Interviewer: The target is a DUF86 domain-containing protein from Aquificota: MTNSLLFLEDMLFRTLSKEIEERHREVLALYSHDLEITNIANSIKRLCDHIFEIYKGIPDPSRKLDENLYSTLYYLLKDMSITLYDLTIAEGEQLYYVISSAYQKLNGAANLLERLML

The starting binder is a nanobody: QVQLQESGGGLVQPGGSLRLSCAASGFTLSGLSSYWVRQAPEKGLEWVSTISDYNDRTYYKDSVKGRFTVSRDNAKNTLYLQMNSLKPEDAAQYYCATERSPFSPTAYRGQGTQVTVSS

The predicted pose of the binder on its target:
């Protein structure tokens, strides 16, 4: 019997990976000469690539997954995807807020991953 | 009560068109990624299309690209799938699915609507 729930959830992760790639590319196109913003976007992309590699390494979906790890990985990916989206739409003073928030989110994600992987 | 209700399926000739609807009740589709999957008895469950949580991106299985269009009307809390140039291989039970929340890898799924393409 095919596990349709795991199929649906896997589709969410795969779609989110595509979204992150496209949003990252869009930020780089919009801000091609802004080293601060491109560094942030590239740091987000590297973090997301690392998280997706962790996701791929989780044992067979037919096993009961560590729900805390699985949910945390999805949360982090979604938060990063939203941050990239915000960089594509923010204007004026809102852009400064988004940049500051991105630094805080990147630091928090790295710390959370370290604790979760221990 | 949370519910996704699909409608708009039916019998159509090859080359014909159908528009499927998926009405959400008990929760709001806006801000959630939503998608269509289909199931034919011989092929199992198959992804068809996704619309991003903010309507900024849509994604399609290669075999339906250019023929199918996914959309969402947030005011009506309804997801749509416009299917053009239908082929016999598109015949299936079509289900809509959506995130349960913006940050959870779990999905709601509807009961499905049948699409039949005469050969």
């Amino acid at each position: 019997m095919t596990n349709s729930l795991l199929f649906l959830e896997d589709m969410l992760f795969r779609t989110l990976s595509k979204e992150i790639e496209e949003r990252h590319r869009e930020v780089l196109a919009l801000y091609s000469h802004d080293l601060e913003i491109t560094n942030i976007a590239n740091s987000i992309k590297r973090l997301c690539d690392h998280i997706f590699e962790i996701y791929k390494g989780i044992p067979d979906p037919s096993r009961k997954l560590d729900e805390n790890l699985y949910s945390t990985l999805y949360y982090l990916l979604k938060d990063m995807s939203i941050t990239l989206y915000d960089l594509t739409i923010a204007e004026g003073e809102q852009l400064y807020y988004v940049i500051s928030s991105a630094y805080q989110k990147l630091n928090g994600a790295a710390n959370l991953l370290e604790r979760l992987m221990l | 009560q949370v519910q996704l209700q699909e409608s708009g399926g039916g019998l159509v000739q090859p080359g014909g068109s159908l528009r499927l609807s998926c009405a959400a009740s008990g929760f709001t589709l806006s801000g959630l990624s939503s998608y269509w999957v289909r199931q034919a008895p011989e092929k199992g469950l198959e992804w068809v299309s996704t619309i991003s949580d903010y309507n900024d991106r849509t994604y399609y299985k290669d075999s339906v690209k250019g023929r199918f269009t996914v959309s969402r009307d947030n005011a009506k809390n309804t997801l749509y799938l416009q299917m053009n140039s239908l082929k016999p291989e598109d015949a299936a039970q079509y289900y809509c699915a959506t995130e349960r929340s913006p940050f959870s890898p779990t999905a709601y799924r509807g009961q499905g609507t049948q699409v039949t393409v005469s050969s």

Where do they meet?

Designer: On a helical surface. Target Phe7, Leu8, Met11 and Leu12 form a hydrophobic patch under the nanobody's framework and CDR1. CDR2 faces the target's charged Glu19, Glu22, Arg23 and Glu26, while CDR3 lies along its helix from Tyr70 to Ile82. Numbering is sequential along each chain, not an antibody scheme. All structures and binding effects here are predictions, not experimental findings.

Interviewer: What does R57K do in CDR2?

Designer: It is predicted to be harmful. Arginine forms salt bridges with target Glu22 and Glu26, whereas lysine keeps only the latter, and binder Tyr59 loses its hydrogen bond to Glu22. Arginine's broader charged group may span these acids better.

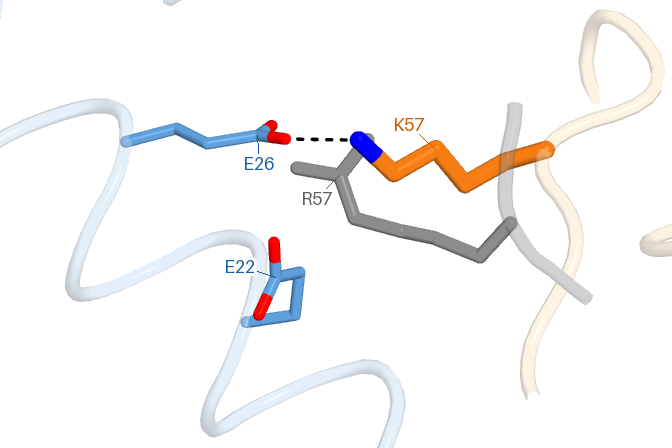
R57K beside target Glu22 and Glu26, with the old side chain gray, the new one orange and target residues blue. Dashes in these pictures mark polar contacts in a single prediction; some don't hold up in repeat predictions, and the text doesn't count them.

Interviewer: And Y35F in CDR1 with T50Y in CDR2?

Designer: A predicted gain, and both enter the parent sequence. Position 35 gives up a hydrogen bond to the target's Leu8 backbone but extends its nonpolar contact from Leu12 to Leu8 and Met11. Binder Tyr50 keeps threonine's contact with target Thr15 and adds a hydrogen bond to Glu19. Either substitution could be responsible.

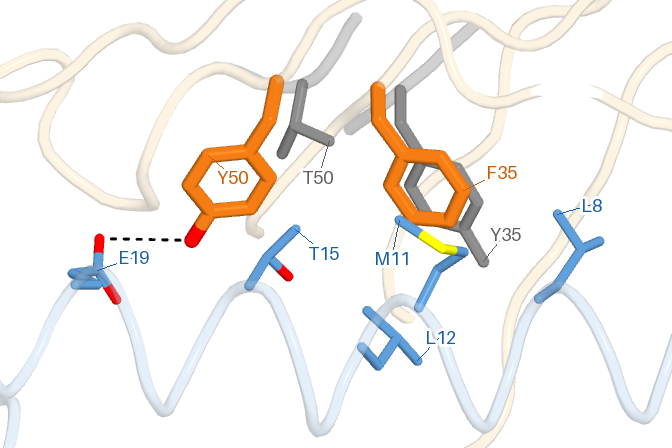
Y35F and T50Y with target Leu8, Met11, Leu12, Thr15 and Glu19.

Interviewer: How about D53L with R57N, both in CDR2?

Designer: The calculation strongly disfavors them. Binder Asp53 pairs with target Arg23 and Lys78, and binder Arg57 with target Glu26. Their neutral replacements only graze the surface, so the missing salt bridges probably explain the loss.

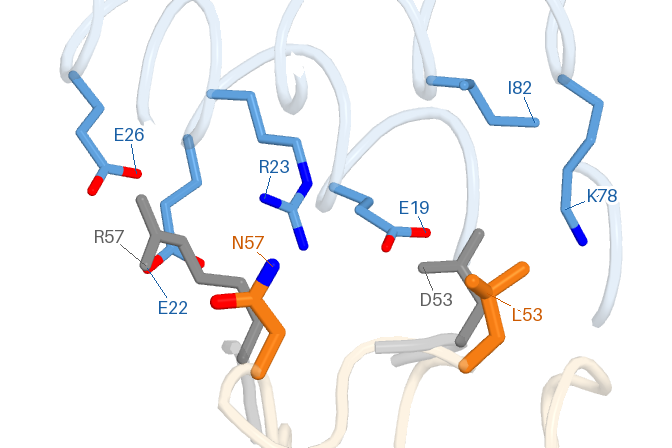
D53L and R57N with target Glu19, Glu22, Arg23, Glu26 and Lys78.

Interviewer: What about Y54M and D56Y in that loop?

Designer: This variant is predicted to bind more weakly. Methionine still meets target Tyr85, but the new Tyr56 finds no stable partner, whereas aspartate pairs with target Arg23 and rests against Tyr85. That suggests a cost at position 56, though this step doesn't isolate it.

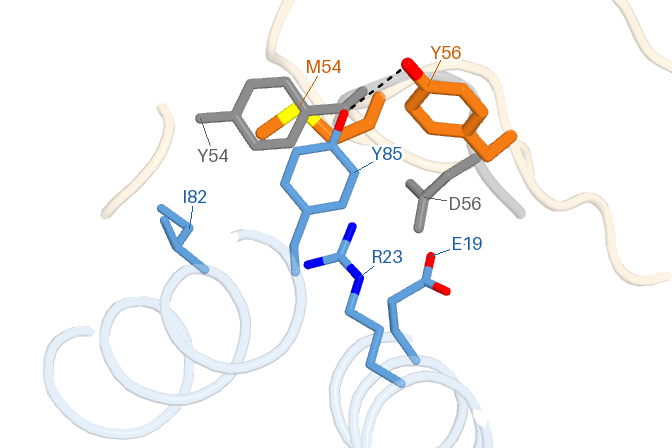
Y54M and D56Y with target Glu19, Arg23, Ile82 and Tyr85.

Interviewer: Turning to CDR3, what does F103Y do?

Designer: It is predicted to be harmless but no better, so phenylalanine stays. Both rings lie against target Tyr75, Lys78, Asp79 and Ile82, and the hydroxyl adds no contact.

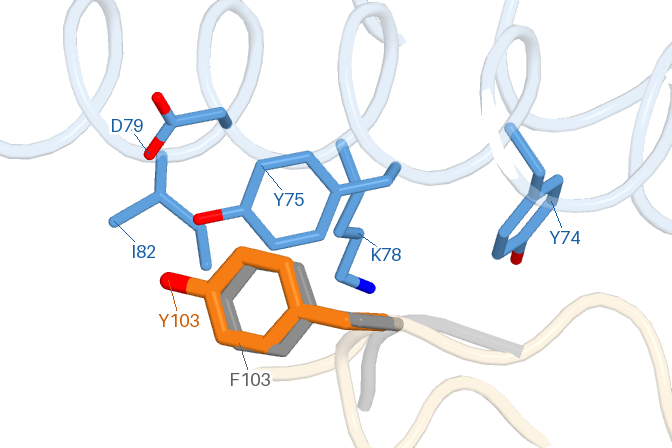
F103Y among target Tyr75, Lys78, Asp79 and Ile82.

Interviewer: And F103Y together with T106L, also in CDR3?

Designer: That brings a predicted loss. Since F103Y alone is neutral, the leucine is the likely cause. Like threonine, though, it only brushes target Glu9 and Leu12, so the contacts don't explain why.

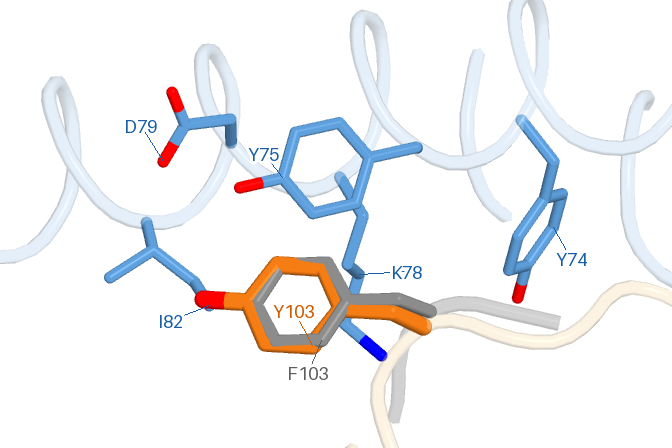
F103Y from this pair, with target Tyr75, Lys78, Asp79 and Ile82.

Interviewer: What happens with the neighboring P105Y?

Designer: It is predicted to be helpful and joins the parent sequence. Proline touches target Phe13, Ser71 and Tyr74; tyrosine keeps those and also reaches Leu5, Glu9 and Tyr70. The larger ring seems to cover this partly aromatic surface well enough to outweigh a lost salt bridge between binder Asp56 and target Arg23.

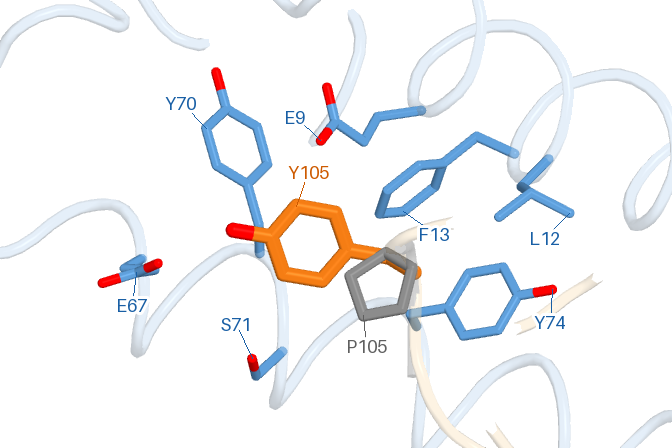
P105Y with target Glu9, Phe13, Tyr70, Ser71 and Tyr74.

Interviewer: How does F103Y fare on this parent sequence?

Designer: The prediction is essentially unchanged, and it isn't kept. Either ring again meets the same target residues.

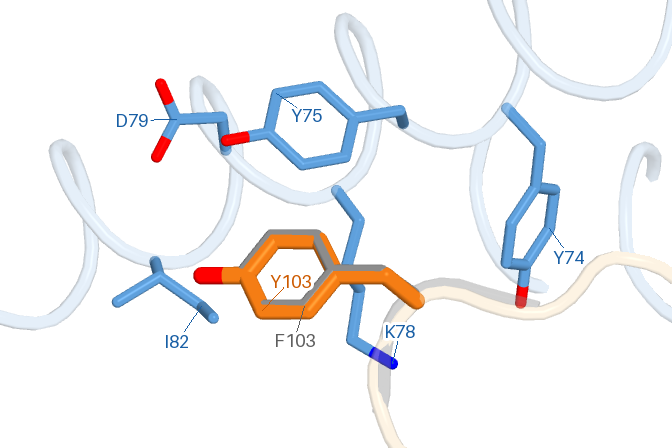
F103Y beside target Tyr75, Lys78, Asp79 and Ile82.

Interviewer: And P102D, one position earlier?

Designer: Also neutral in the calculation, so proline stays. Its backbone hydrogen bond to target Lys78 gives way to a glancing contact with Tyr75. Binder Phe103 trades target Asp79 and Ile82 for Tyr74, and binder Tyr105 reaches target Glu67, so gains and losses may cancel.

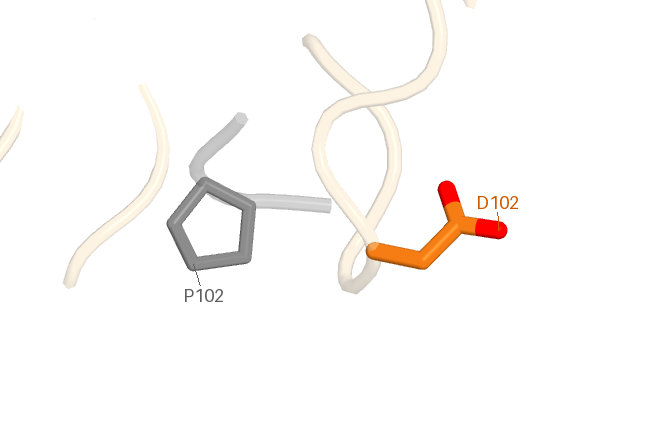
P102D, with the old binder laid onto the new pose.

Interviewer: What does R57K do in the current background?

Designer: It is disfavored by the calculation again. Arginine now bridges target Glu19 and Glu26 while lying against Glu22. Lysine pairs only with Glu22, so keeping the charge doesn't keep the network.

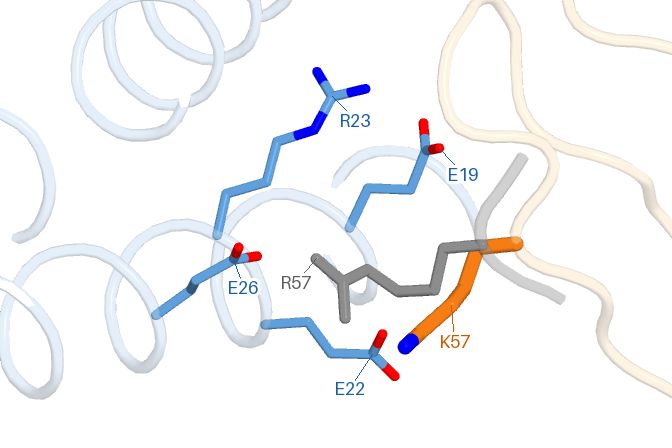
R57K with target Glu19, Glu22, Arg23 and Glu26.

Interviewer: What about S33E in CDR1 with R57E?

Designer: A large predicted loss, and the binder can no longer be placed reliably. In the parent sequence, Ser33 skims target Lys78 and Arg57 sits among target glutamates. Reversing the charge at 57 plausibly causes repulsion, but there are no trustworthy new contacts to confirm it.

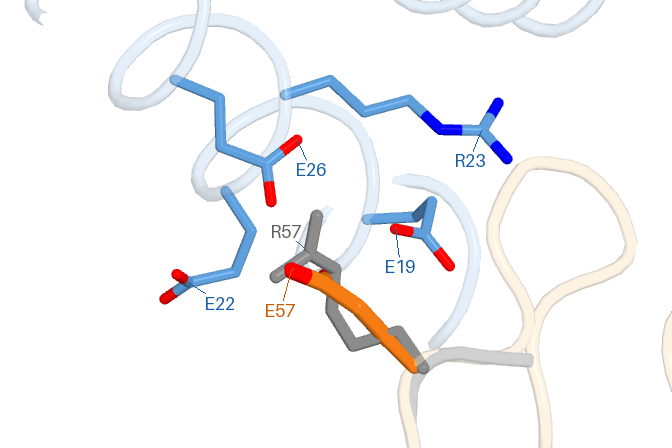
R57E laid onto the earlier design's pose, near target Glu19, Glu22, Arg23 and Glu26.

Interviewer: And Y54L in CDR2 with S104I in CDR3?

Designer: Together they are predicted to be harmful. Isoleucine sits more snugly than serine against target Leu12 and Tyr74. However, binder Leu54 keeps target Tyr85 while losing Ile82, and framework Val37 leaves target Phe7 and Leu8. Neither substitution can be blamed separately.

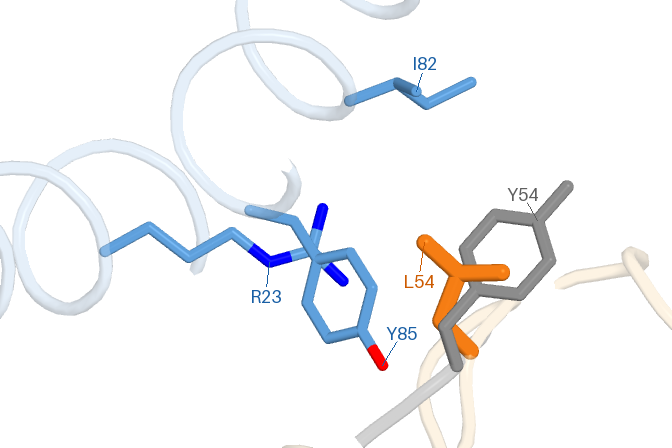
Y54L with target Arg23, Ile82 and Tyr85.

Interviewer: What does Y54F do alone?

Designer: The variant is predicted to bind more tightly and becomes the parent sequence. Both rings contact target Ile82 and Tyr85, so the benefit may be indirect. Binder Ser33 gains a hydrogen bond to target Lys78, and binder Asp56 regains target Arg23 and Tyr85. Some contacts go, including binder Arg57's bridge to target Glu19.

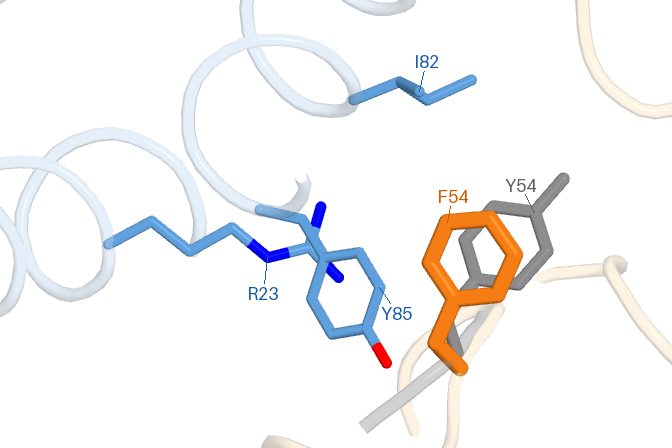
Y54F with target Arg23, Ile82 and Tyr85.

Interviewer: Back in CDR3, how does T106V fare?

Designer: It gives a predicted loss. Threonine now rests against target Glu9, which valine hardly reaches, and binder Ala107 loses target Leu8. The two side chains are similar in size, so polarity probably matters beside this acid.

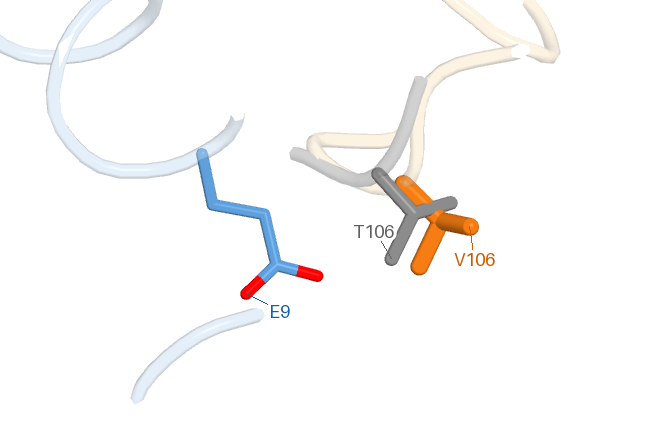
T106V beside target Glu9.

Interviewer: What about F54Y with R57T?

Designer: That step is predicted to be very harmful. Binder Tyr54 holds target Ile82 but not Tyr85, and the short threonine loses arginine's contacts with target Glu22 and Glu26. Binder Asp53 also loses its bridge to target Arg23. Undoing a favorable substitution probably compounds the loss of charge pairing.

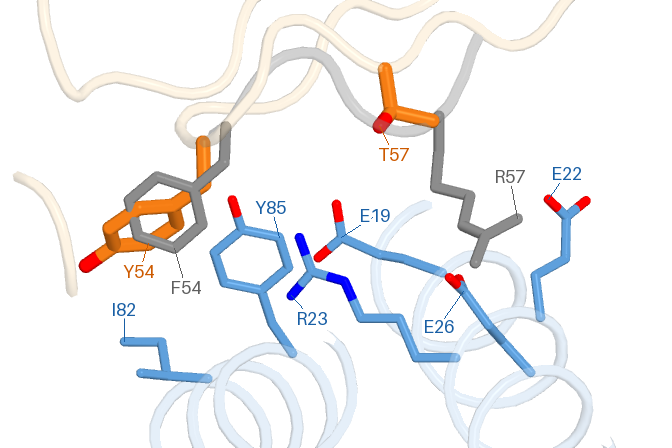
F54Y and R57T with target Glu22, Arg23, Glu26, Ile82 and Tyr85.

Interviewer: And D56N by itself?

Designer: The calculation disfavors it. Aspartate engages target Arg23 and Tyr85, while asparagine holds neither. With the shape nearly unchanged, the negative charge appears to be what counts, consistent with the earlier step containing D56Y.

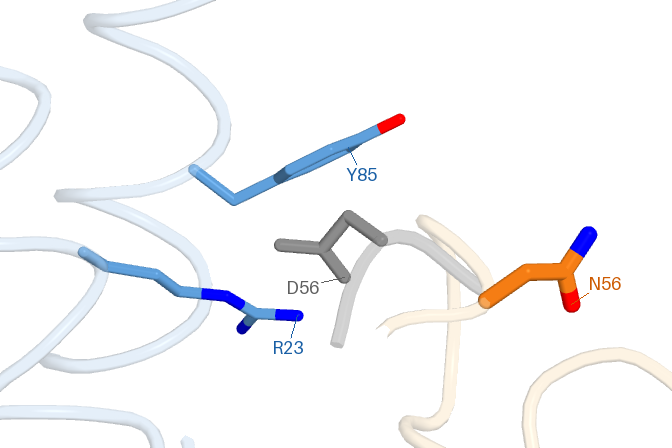
D56N with target Arg23 and Tyr85.

Interviewer: What does T106R do?

Designer: It is predicted to be harmless, with no advantage, so threonine remains. Arginine keeps the contact with target Glu9 and adds salt bridges to it and Glu67. The cost of ordering a long side chain and stripping its water may offset them.

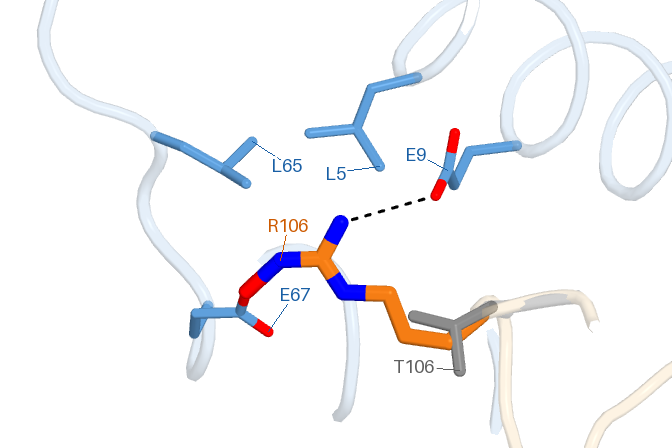
T106R with target Leu5, Glu9, Leu65 and Glu67.

Interviewer: How about F35L with D53G?

Designer: Weaker binding is predicted. Binder Leu35 keeps target Met11 and Leu12 and exchanges Leu8 for Thr15. Glycine gives up aspartate's bridges to target Arg23 and Lys78, and binder Asp56 loses its partners too. The disrupted charge network is a plausible cause, though leucine may contribute.

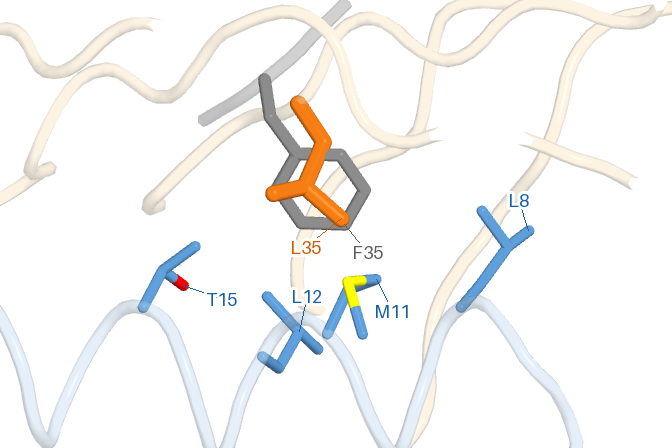
F35L with target Leu8, Met11, Leu12 and Thr15.

Interviewer: And D53E with R57K?

Designer: There is no clear predicted change, and the pair isn't adopted. Glutamate preserves the bridges to target Arg23 and Lys78. Lysine keeps target Glu26, loses Glu22 and avoids arginine's close approach to the positive Arg23. Since R57K alone is disfavored in earlier backgrounds, binder Glu53 or the changed surroundings may compensate.

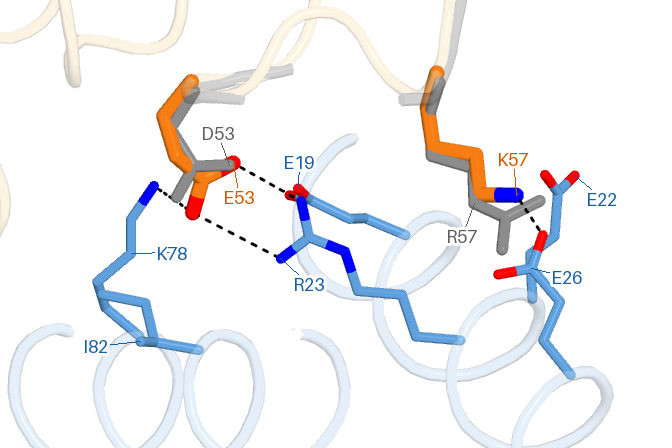
D53E and R57K with target Glu19, Glu22, Arg23, Glu26 and Lys78.

Interviewer: Which design comes out best overall?

Designer: The one carrying Y35F, T50Y, Y54F and P105Y, a large predicted gain over the start, with a confidently modelled interface: QVQLQESGGGLVQPGGSLRLSCAASGFTLSGLSSFWVRQAPEKGLEWVSYISDFNDRTYYKDSVKGRFTVSRDNAKNTLYLQMNSLKPEDAAQYYCATERSPFSYTAYRGQGTQVTVSS

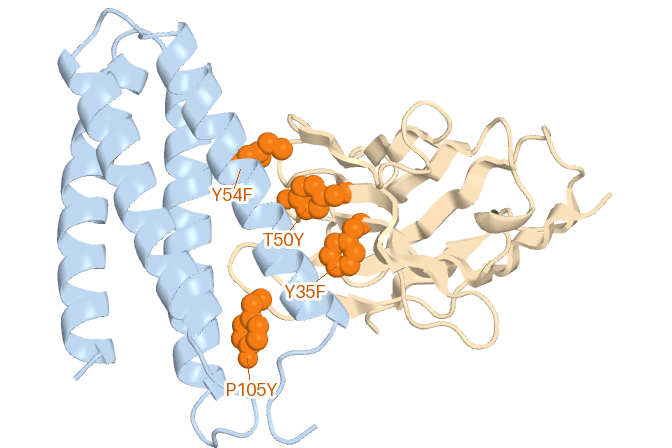
The final complex, with the target pale blue, the binder pale orange and side chains that differ from the start as orange spheres.

Interviewer: So what does this target want from a binder?

Designer: The predictions favor aromatic rings on its helices: binder Tyr105 against target Phe13, Tyr70 and Tyr74, binder Phe54 against target Ile82 and Tyr85, and either phenylalanine or tyrosine at 103. Binder Phe35 and Tyr50 are favored as a pair, covering the hydrophobic patch and hydrogen bonding to target Glu19.

They also favor matched charges in CDR2: acids at 53 and 56 facing target Arg23, with 53 also reaching Lys78, and a positive residue at 57, most dependably arginine, facing the target's glutamates. Position 106 does best with a polar side chain. The changes to avoid, by these predictions, are neutralizing or reversing those CDR2 charges and placing a hydrophobic residue at 106.